# Designing a minibinder for a deazaflavin-dependent oxidoreductase

The target is a nitroreductase family deazaflavin-dependent oxidoreductase from Micromonosporaceae.

Target sequence: MTELPVDQREYNRKLIAEFRASGRRIEDRPLLLLTTAGRRSGQPRTTPMMYIRVDDGMYVIASNAGAVNDPDWFRNLVAEPAVTVEAEGEEYAAVARPVADEDRPVLWTRICERYPFFTEHQNGVERKIPVVELLRRG

Starting binder: MSEKEKKERFKKVQKIVYKFMKKLKKELKKKGKLDEEFLENLNFELVFAFGEKFKGTDEELKKELDEIYDYLTS

Co-folded model of the target and the binder:
Amino acid sequence: MTELPVDQREYNRKLIAEFRASGRRIEDRPLLLLTTAGRRSGQPRTTPMMYIRVDDGMYVIASNAGAVNDPDWFRNLVAEPAVTVEAEGEEYAAVARPVADEDRPVLWTRICERYPFFTEHQNGVERKIPVVELLRRG
Amino acid sequence: MSEKEKKERFKKVQKIVYKFMKKLKKELKKKGKLDEEFLENLNFELVFAFGEKFKGTDEELKKELDEIYDYLTS
Repeated sequence: MTELPVDQREYNRKLIAEFRASGRRIEDRPLLLLTTAGRRSGQPRTTPMMYIRVDDGMYVIASNAGAVNDPDWFRNLVAEPAVTVEAEGEEYAAVARPVADEDRPVLWTRICERYPFFTEHQNGVERKIPVVELLRRG
Repeated sequence: MSEKEKKERFKKVQKIVYKFMKKLKKELKKKGKLDEEFLENLNFELVFAFGEKFKGTDEELKKELDEIYDYLTS
């Protein structure tokens, strides 16, 4: 378990460092690093997050801990879909694609069957929590 | 433990952690310390640590969560 710091932002910095030092893999935890271009600054912004594989697809969920607003990383990838993924021992270029409304219901049901807390996050907000496919380009 | 029992345990752990995270989020919001990225990644870490690796009882799990709560809200 990652040591719990007093400064909450330090937690994510430590998690990124641990992930990279462990060869871009943490055993028994489906974690990736997503690097997006900041939509105002253009500067890279790296965010650790859980991913889920459904069939051959890799997905990240923009629940933002059930907050009313989408997370910044989602807003960034909408503006610039070219992203970098660090996952499963590799670093590669990818395109981030929000899942279309017609495909989302079945996918969302499968995700929530495995991770029921996403159901609770969705119930707590009016926005439709985005599901984003990460499509490898390298 | 059978694969069915492991799945049921994992879902039970998720319920316990969800209740904890809800309580934590409410208290941190009161204190002006709410950080959504932290809370999201803490939730995932707790779910996998307690759902995959932890061998203690539900009571021991809740005690561990109480200690984390006290640390983060102090």

All structures and binding outcomes here come from prediction rather than measurement.

## Variant 1

The binder receives p.Tyr18Gly in helix 1, and p.Glu37Gln and p.Phe44Ile in helix 2. Tyr18 rests on target Glu120, Glu37 hydrogen-bonds to target Asn12, and Phe44 covers target Met50, Phe117 and Phe118. Is this variant predicted to bind more or less avidly than the starting design?

Result: Far less avidly. No reliable placement emerges; removing the aromatic rings plausibly costs hydrophobic packing. The starting design remains the current lead.

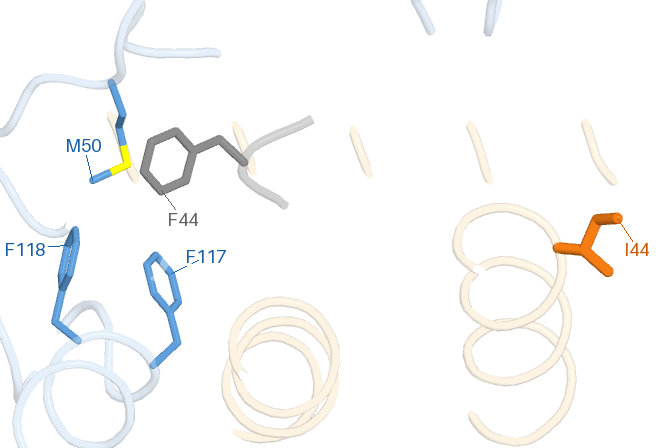
p.Phe44Ile overlaid on the earlier pose near target Met50, Phe117 and Phe118, with the old side chain gray, the new orange and the target blue. Throughout, dashed lines are the polar contacts of just the one model drawn; the text counts only contacts that most of the models share.

## Variant 2

Are p.Arg9Lys, p.Phe10Leu, p.Asn43Gln and p.Phe48Tyr likely to make the binder stickier? In helix 1, Arg9 has no lasting contact and Phe10 meets target Tyr115. In helix 2, Asn43 grazes target Phe117, while Phe48 lies against target Pro30, Met50 and Tyr115.

Result: No, predicted to be less sticky. Gln43 hydrogen-bonds to target His121, and Tyr48 to target Glu27 and Asp28. However, neither Leu10 nor Tyr48 keeps the packing on target Tyr115, which may outweigh those gains.

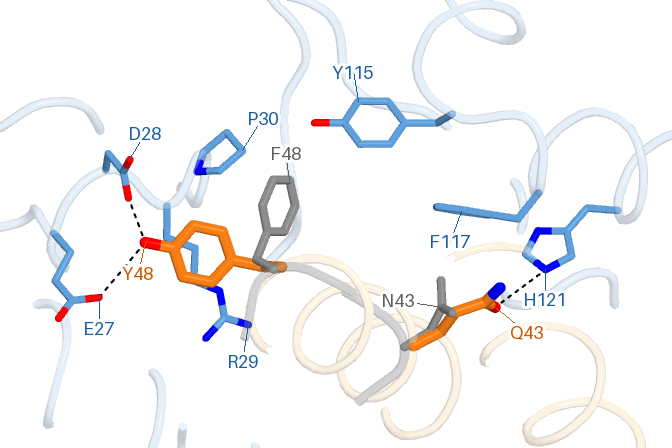
p.Phe48Tyr and p.Asn43Gln with target Glu27, Asp28, Tyr115 and His121.

## Variant 3

Would p.Gln14Ala, p.Asp35Ala, p.Glu45Lys and p.Phe50Tyr make the binder better? Gln14 hydrogen-bonds to target Arg114's backbone, and loop residue Asp35 touches target Gln8. In helix 2, Glu45 forms a salt bridge with target Arg29 and hydrogen-bonds to target Thr2 and Tyr11; Phe50 contacts target Met1.

Result: Probably not; it looks far worse. Ala14 and Lys45 lose those polar bonds, and Tyr50 leaves target Met1. Placing lysine's positive charge beside an arginine is a likely contributor.

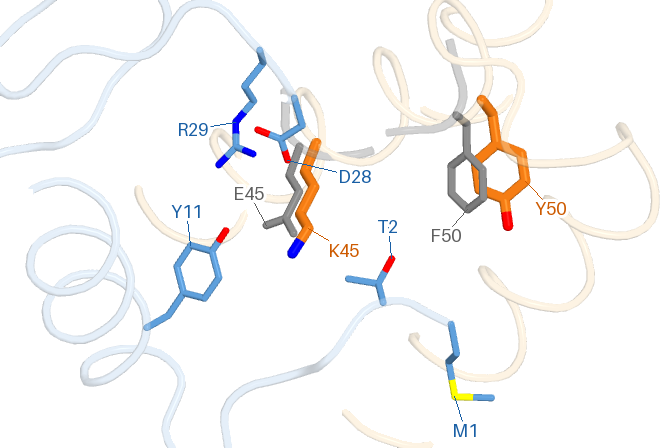
p.Glu45Lys and p.Phe50Tyr with target Met1, Thr2, Tyr11 and Arg29.

## Variant 4

Helix 2 receives p.Glu36Gln, p.Phe38Thr, p.Asn41Trp and p.Glu52Arg. Glu36 touches target Asn64 and Ala67, Phe38 meets target Gln8 and Tyr11, and Glu52 has no stable partner. Asn41 hydrogen-bonds to target Tyr11, Asn12, Arg29 and Pro48. Should we expect more or less avid binding?

Result: Far less avid, with no dependable docking predicted. Tryptophan may be too bulky for Asn41's closely surrounded site, and threonine cannot reproduce Phe38's broad surface.

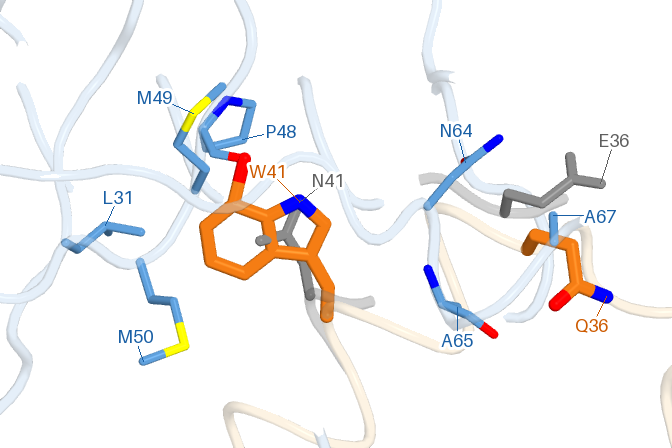
p.Asn41Trp and p.Glu36Gln with target Pro48, Met50, Asn64 and Ala67.

## Variant 5

Are p.Glu8Lys, p.Glu36Leu, p.Asp58Pro and p.Tyr71Phe likely to add stickiness? Binder Glu8 and Asp58 make no regular contact, while Glu36 touches target Asn64 and Ala67. Tyr71, in helix 3, packs against target Leu4 and Pro5 and hydrogen-bonds to the former's backbone.

Result: No, likely far less sticky. The complex is too uncertain to interpret. Phenylalanine lacks tyrosine's hydrogen-bonding hydroxyl, and proline might disturb helix 3.

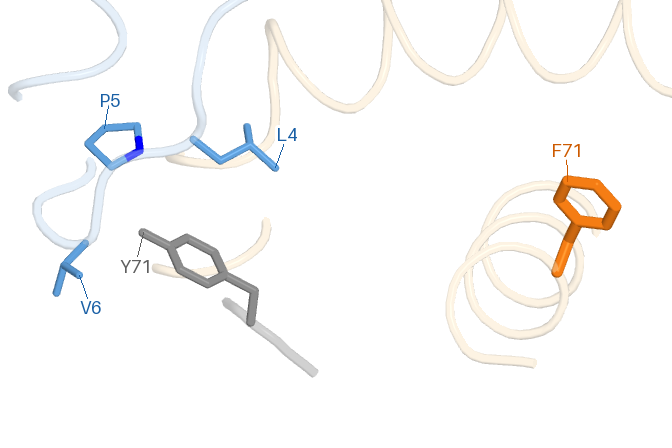
p.Tyr71Phe overlaid on the earlier pose beside target Leu4, Pro5 and Val6.

## Variant 6

Would p.Tyr18Leu, p.Phe38Arg, p.Leu42Val and p.Ile68Leu improve the binder? Tyr18 meets target Glu120, and Phe38 target Gln8 and Tyr11. Leu42 in helix 2 brushes target Leu4 and Tyr11, while Ile68 in helix 3 rests on that same leucine.

Result: Probably not; it looks much worse. Leu18 and Leu68 keep their partners and Val42 finds target Pro5, but Arg38 scarcely reaches target Gln8. Neighboring binder residues also release target Gln8 and Asn12, suggesting that Phe38 steadies this region.

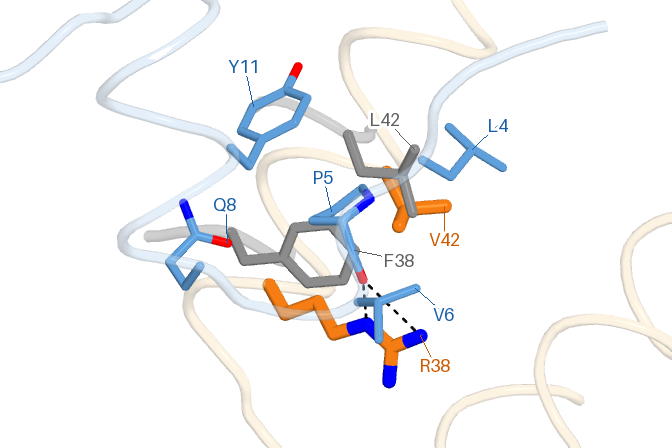
p.Phe38Arg and p.Leu42Val with target Leu4, Pro5, Gln8 and Tyr11.

## Variant 7

Helix 2 receives p.Asn43Gln and p.Phe44Tyr. Asn43 only skims target Phe117, whereas Phe44 covers target Met50, Phe117 and Phe118. Is the variant predicted to bind more or less avidly than the current lead?

Result: More avidly, and it becomes the current lead. Gln43 packs against target Phe117 and hydrogen-bonds to target His121, while Tyr44 retains target Met50 and Phe117. Glutamine's longer reach may help, though it did not rescue variant 2 and neither change is tested alone.

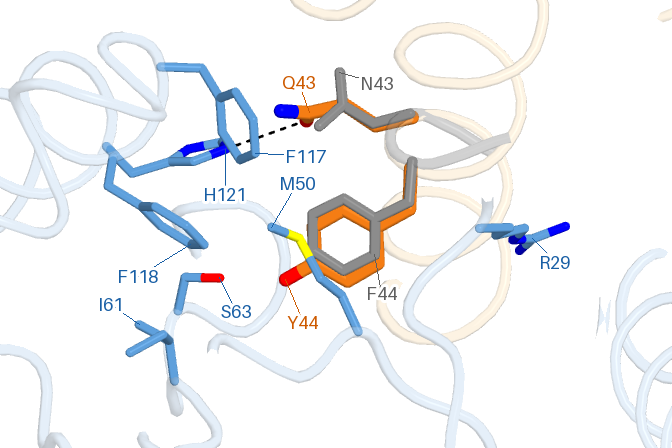
p.Phe44Tyr and p.Asn43Gln with target Met50, Phe117, Phe118 and His121.

## Variant 8

Are p.Tyr18Glu, p.Lys25Arg, p.Glu40Ala and p.Phe48Ala likely to make the binder stickier? Tyr18 now contacts target Phe117, Glu120 and His121. Lys25 and Glu40 hydrogen-bond to the backbone of the target loop at Ala65, and Phe48 spans target Arg29, Pro30, Met50 and Tyr115.

Result: No, likely far less sticky, without a convincing bound arrangement. The alanines remove packing and hydrogen-bonding groups, and Glu18 may repel target Glu120.

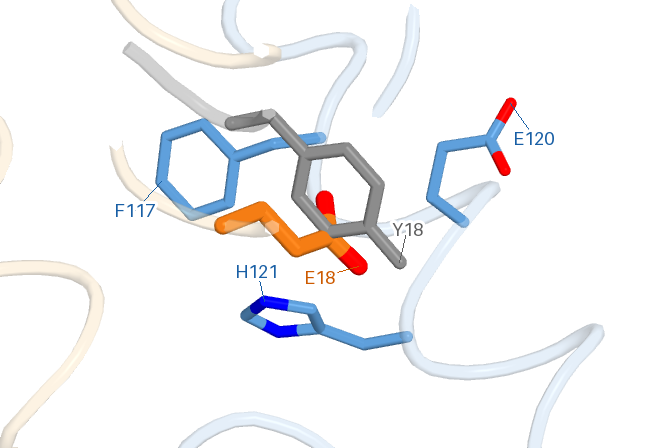
p.Tyr18Glu with target Phe117, Glu120 and His121.

## Variant 9

Would p.Phe10Val and p.Lys25Phe in helix 1, with p.Phe38Tyr and p.Leu46Asn in helix 2, make a better binder? The original residues contact, respectively, target Tyr115, the Ala65 backbone, the patch around Tyr11, and Met1.

Result: Probably not; it looks far worse. The prediction settles on no trustworthy complex. Phe25 cannot supply lysine's hydrogen bond, and the other changes may weaken nonpolar packing.

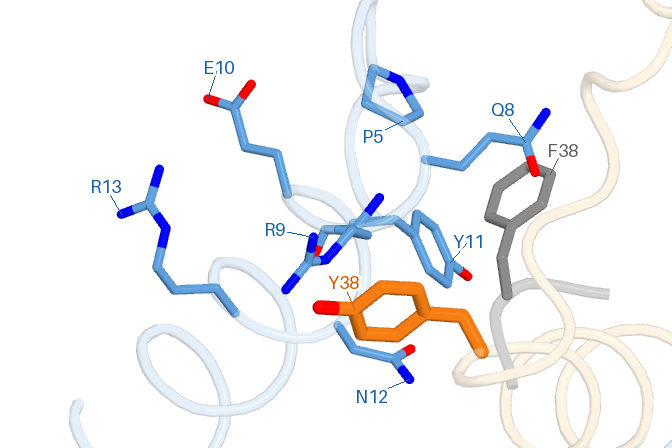
p.Phe38Tyr overlaid on the earlier pose near target Pro5, Gln8 and Tyr11.

## Variant 10

This variant combines p.Asp35Asn, p.Glu36Tyr, p.Leu42Phe and p.Phe48Tyr. Asp35 touches target Gln8, and Glu36 target Asn64 and Ala67. Leu42 grazes target Leu4 and Tyr11, while Phe48 fills the site between target Pro30 and Tyr115. Do you expect more or less avid binding?

Result: More avid in the prediction, so these changes join the current lead. Asn35 keeps its partner, Tyr36 lies against target Ala65 and Ala67, and Phe42 packs properly on target Leu4 and Tyr11. Tyr48 hydrogen-bonds to target Tyr115. Fuller aromatic packing may outweigh the loss of Glu45's salt bridge. Tyr48 also appeared in the weaker variant 2, so its own value is uncertain.

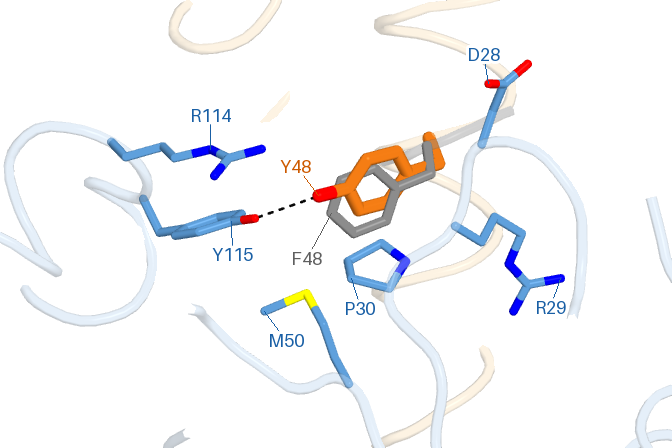
p.Phe48Tyr with target Arg29, Pro30, Met50 and Tyr115.

## Variant 11

Are p.Ala49Ser and p.Phe50Tyr in helix 2, with p.Phe54Gly in the following loop, likely to increase stickiness? None of these positions consistently touches the target in the current lead.

Result: No, likely about unchanged, and the current lead stays. The new residues also remain clear of the target. Elsewhere, gains such as Tyr48's hydrogen bonds to target Glu27 and Asp28 may balance losses along helix 1.

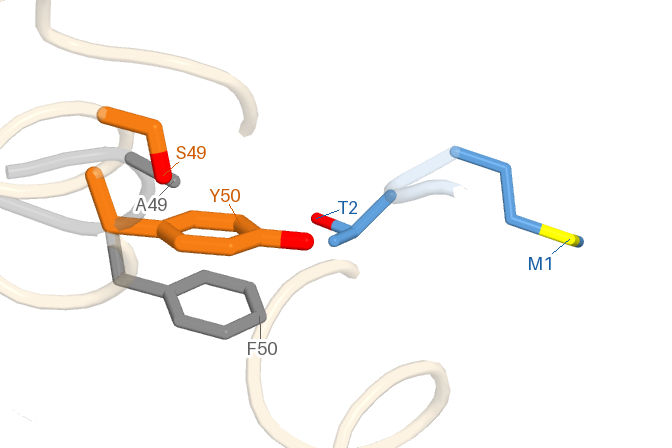
p.Phe50Tyr and p.Ala49Ser with target Met1 and Thr2.

## Variant 12

Would p.Ala49Ser and p.Phe50Tyr, at the same noncontacting positions, improve the binder with Phe54 retained?

Result: Probably not; it looks worse. Ser49 merely brushes target Met1, and Tyr50 finds no partner. Only position 54 distinguishes this from variant 11, so Gly54 appears to offset the pair's cost, perhaps by easing the loop's turn.

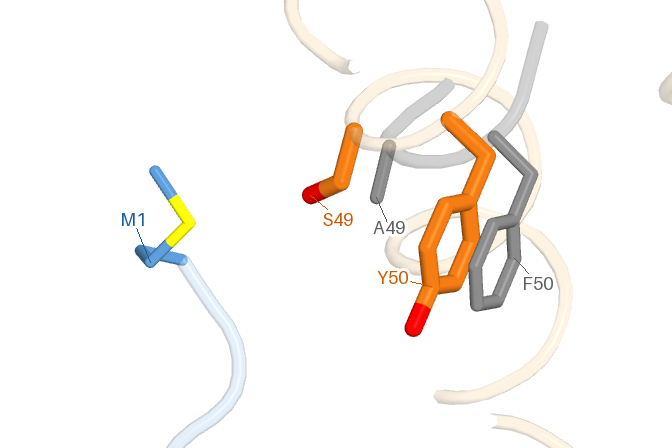
p.Phe50Tyr and p.Ala49Ser with target Met1.

## Variant 13

The changes are p.Lys11Arg, p.Gln14Leu, p.Tyr18Trp and p.Tyr44Phe. Along helix 1, Lys11, Gln14 and Tyr18 hydrogen-bond to the target backbone between Glu113 and Glu120. Tyr44 covers target Met50, Phe117 and Phe118. Is binding predicted to be more or less avid?

Result: Less avid. Arg11 keeps its hydrogen bond, but Leu14 makes only glancing contact and Trp18 packs without bonding. Phe44 shifts toward target Pro30 and Tyr115, and Gln43 releases target His121. The lost polar anchors probably matter.

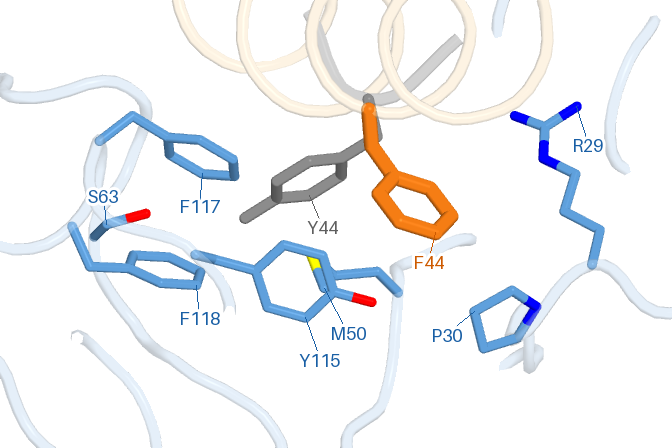
p.Tyr44Phe with target Pro30, Met50, Tyr115, Phe117 and Phe118.

## Variant 14

Are p.Met21Ile in helix 1, p.Phe54Gly in the loop and p.Asp58Glu in helix 3 likely to make the binder stickier? None of the original residues holds a contact with the target.

Result: Yes, likely stickier, and this becomes the current lead. The replacements also stay off the target. Tyr48 gains hydrogen bonds to target Glu27 and Asp28, and Asn35's backbone bonds to target Gln8, while other contacts disappear. The benefit is presumably indirect, consistent with Gly54's earlier effect, but the contacts do not establish its cause.

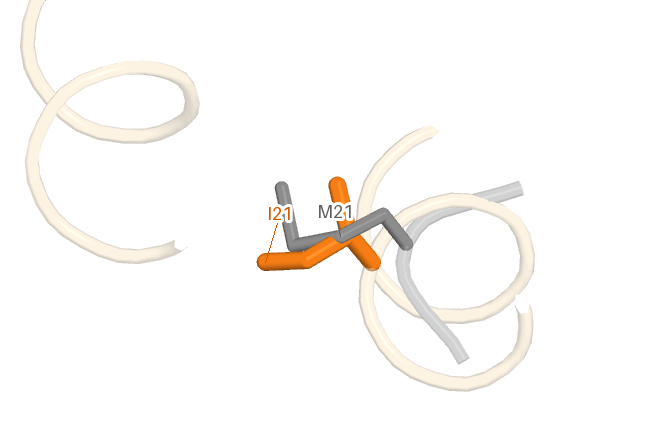
p.Met21Ile, with no target residue near enough to draw.

## Variant 15

Would p.Lys11Arg, p.Gln14Met, p.Phe38Tyr and p.Glu45Ala make the binder better? Lys11 touches target Pro116, and Gln14 bonds to target Arg114's backbone. Phe38 meets target Gln8 and Tyr11, while Glu45 hydrogen-bonds to target Thr2 and Tyr11.

Result: Probably not; it looks far worse. Arg11 disengages, Met14 packs without hydrogen bonding, Tyr38 loses target Tyr11, and Ala45 hardly reaches anything. Nonpolar side chains at 14 and 45 seem poor substitutes for the polar originals.

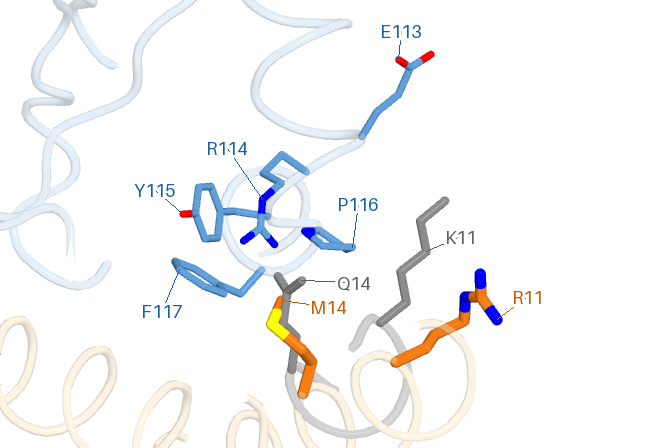
p.Gln14Met and p.Lys11Arg with target Arg114, Tyr115, Pro116 and Phe117.

## Variant 16

This variant carries p.Leu28Asn, p.Lys33Tyr, p.Glu45Lys and p.Val47Phe. Leu28 in helix 1 skims target Gln8, to which loop residue Lys33 bonds through its backbone. Glu45 engages target Thr2, Tyr11 and Arg29, and Val47 rests on target Phe117. Should it bind more or less avidly?

Result: Far less avidly, according to a prediction that yields no secure placement. Lys45 may again repel target Arg29, and Phe47 could crowd target Phe117.

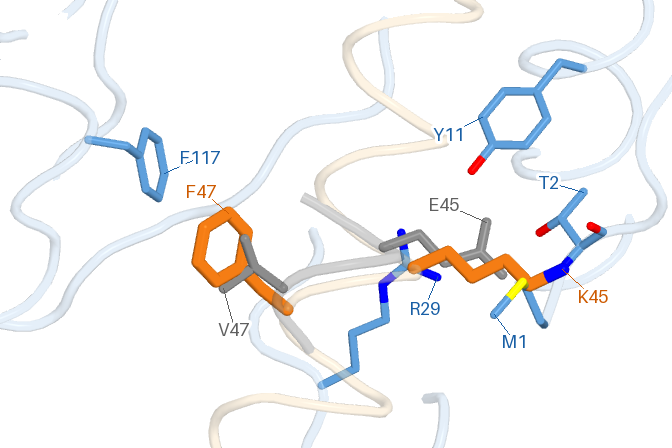
p.Glu45Lys and p.Val47Phe overlaid on the earlier pose near target Thr2, Tyr11, Arg29 and Phe117.

## What the predictions favor

The best design is variant 14, which also carries the changes from variants 7 and 10. It is predicted to bind far better than the starting design, with a confidently modelled interface.

Final binder: MSEKEKKERFKKVQKIVYKFIKKLKKELKKKGKLNYEFLENFQYELVYAFGEKGKGTEEELKKELDEIYDYLTS

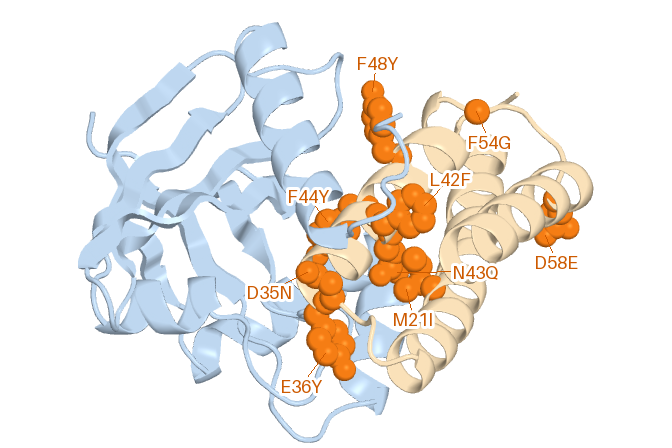
The final complex, with the target pale blue, the binder pale orange and side chains that differ from the start as orange spheres.

Because changes come in groups, most preferences are inferences. The predictions favor aromatic binder residues on the target's nonpolar patches: Phe38 and Phe42 around target Tyr11, Tyr44 on target Met50, Phe117 and Phe118, and Phe10 and Tyr18 along the target stretch from Tyr115 to His121. Tyr36 covers target Ala67, and Tyr48 packs on target Pro30 while bonding to the neighboring acidic residues.

They also favor polar side chains with suitable reach: Gln14 for target Arg114's backbone, Lys25 and Glu40 for the target's Ala65 loop, Asn41 for target Asn12 and Pro48, Gln43 for target His121, and Glu45 for target Thr2 and Tyr11. Away from the interface, glycine appears to suit binder position 54.

In the binder, they argue against shrinking the interface aromatics, replacing Tyr18 or Phe38 even with similar rings, making position 14 nonpolar, adding bulk at 41, or putting lysine or alanine at 45.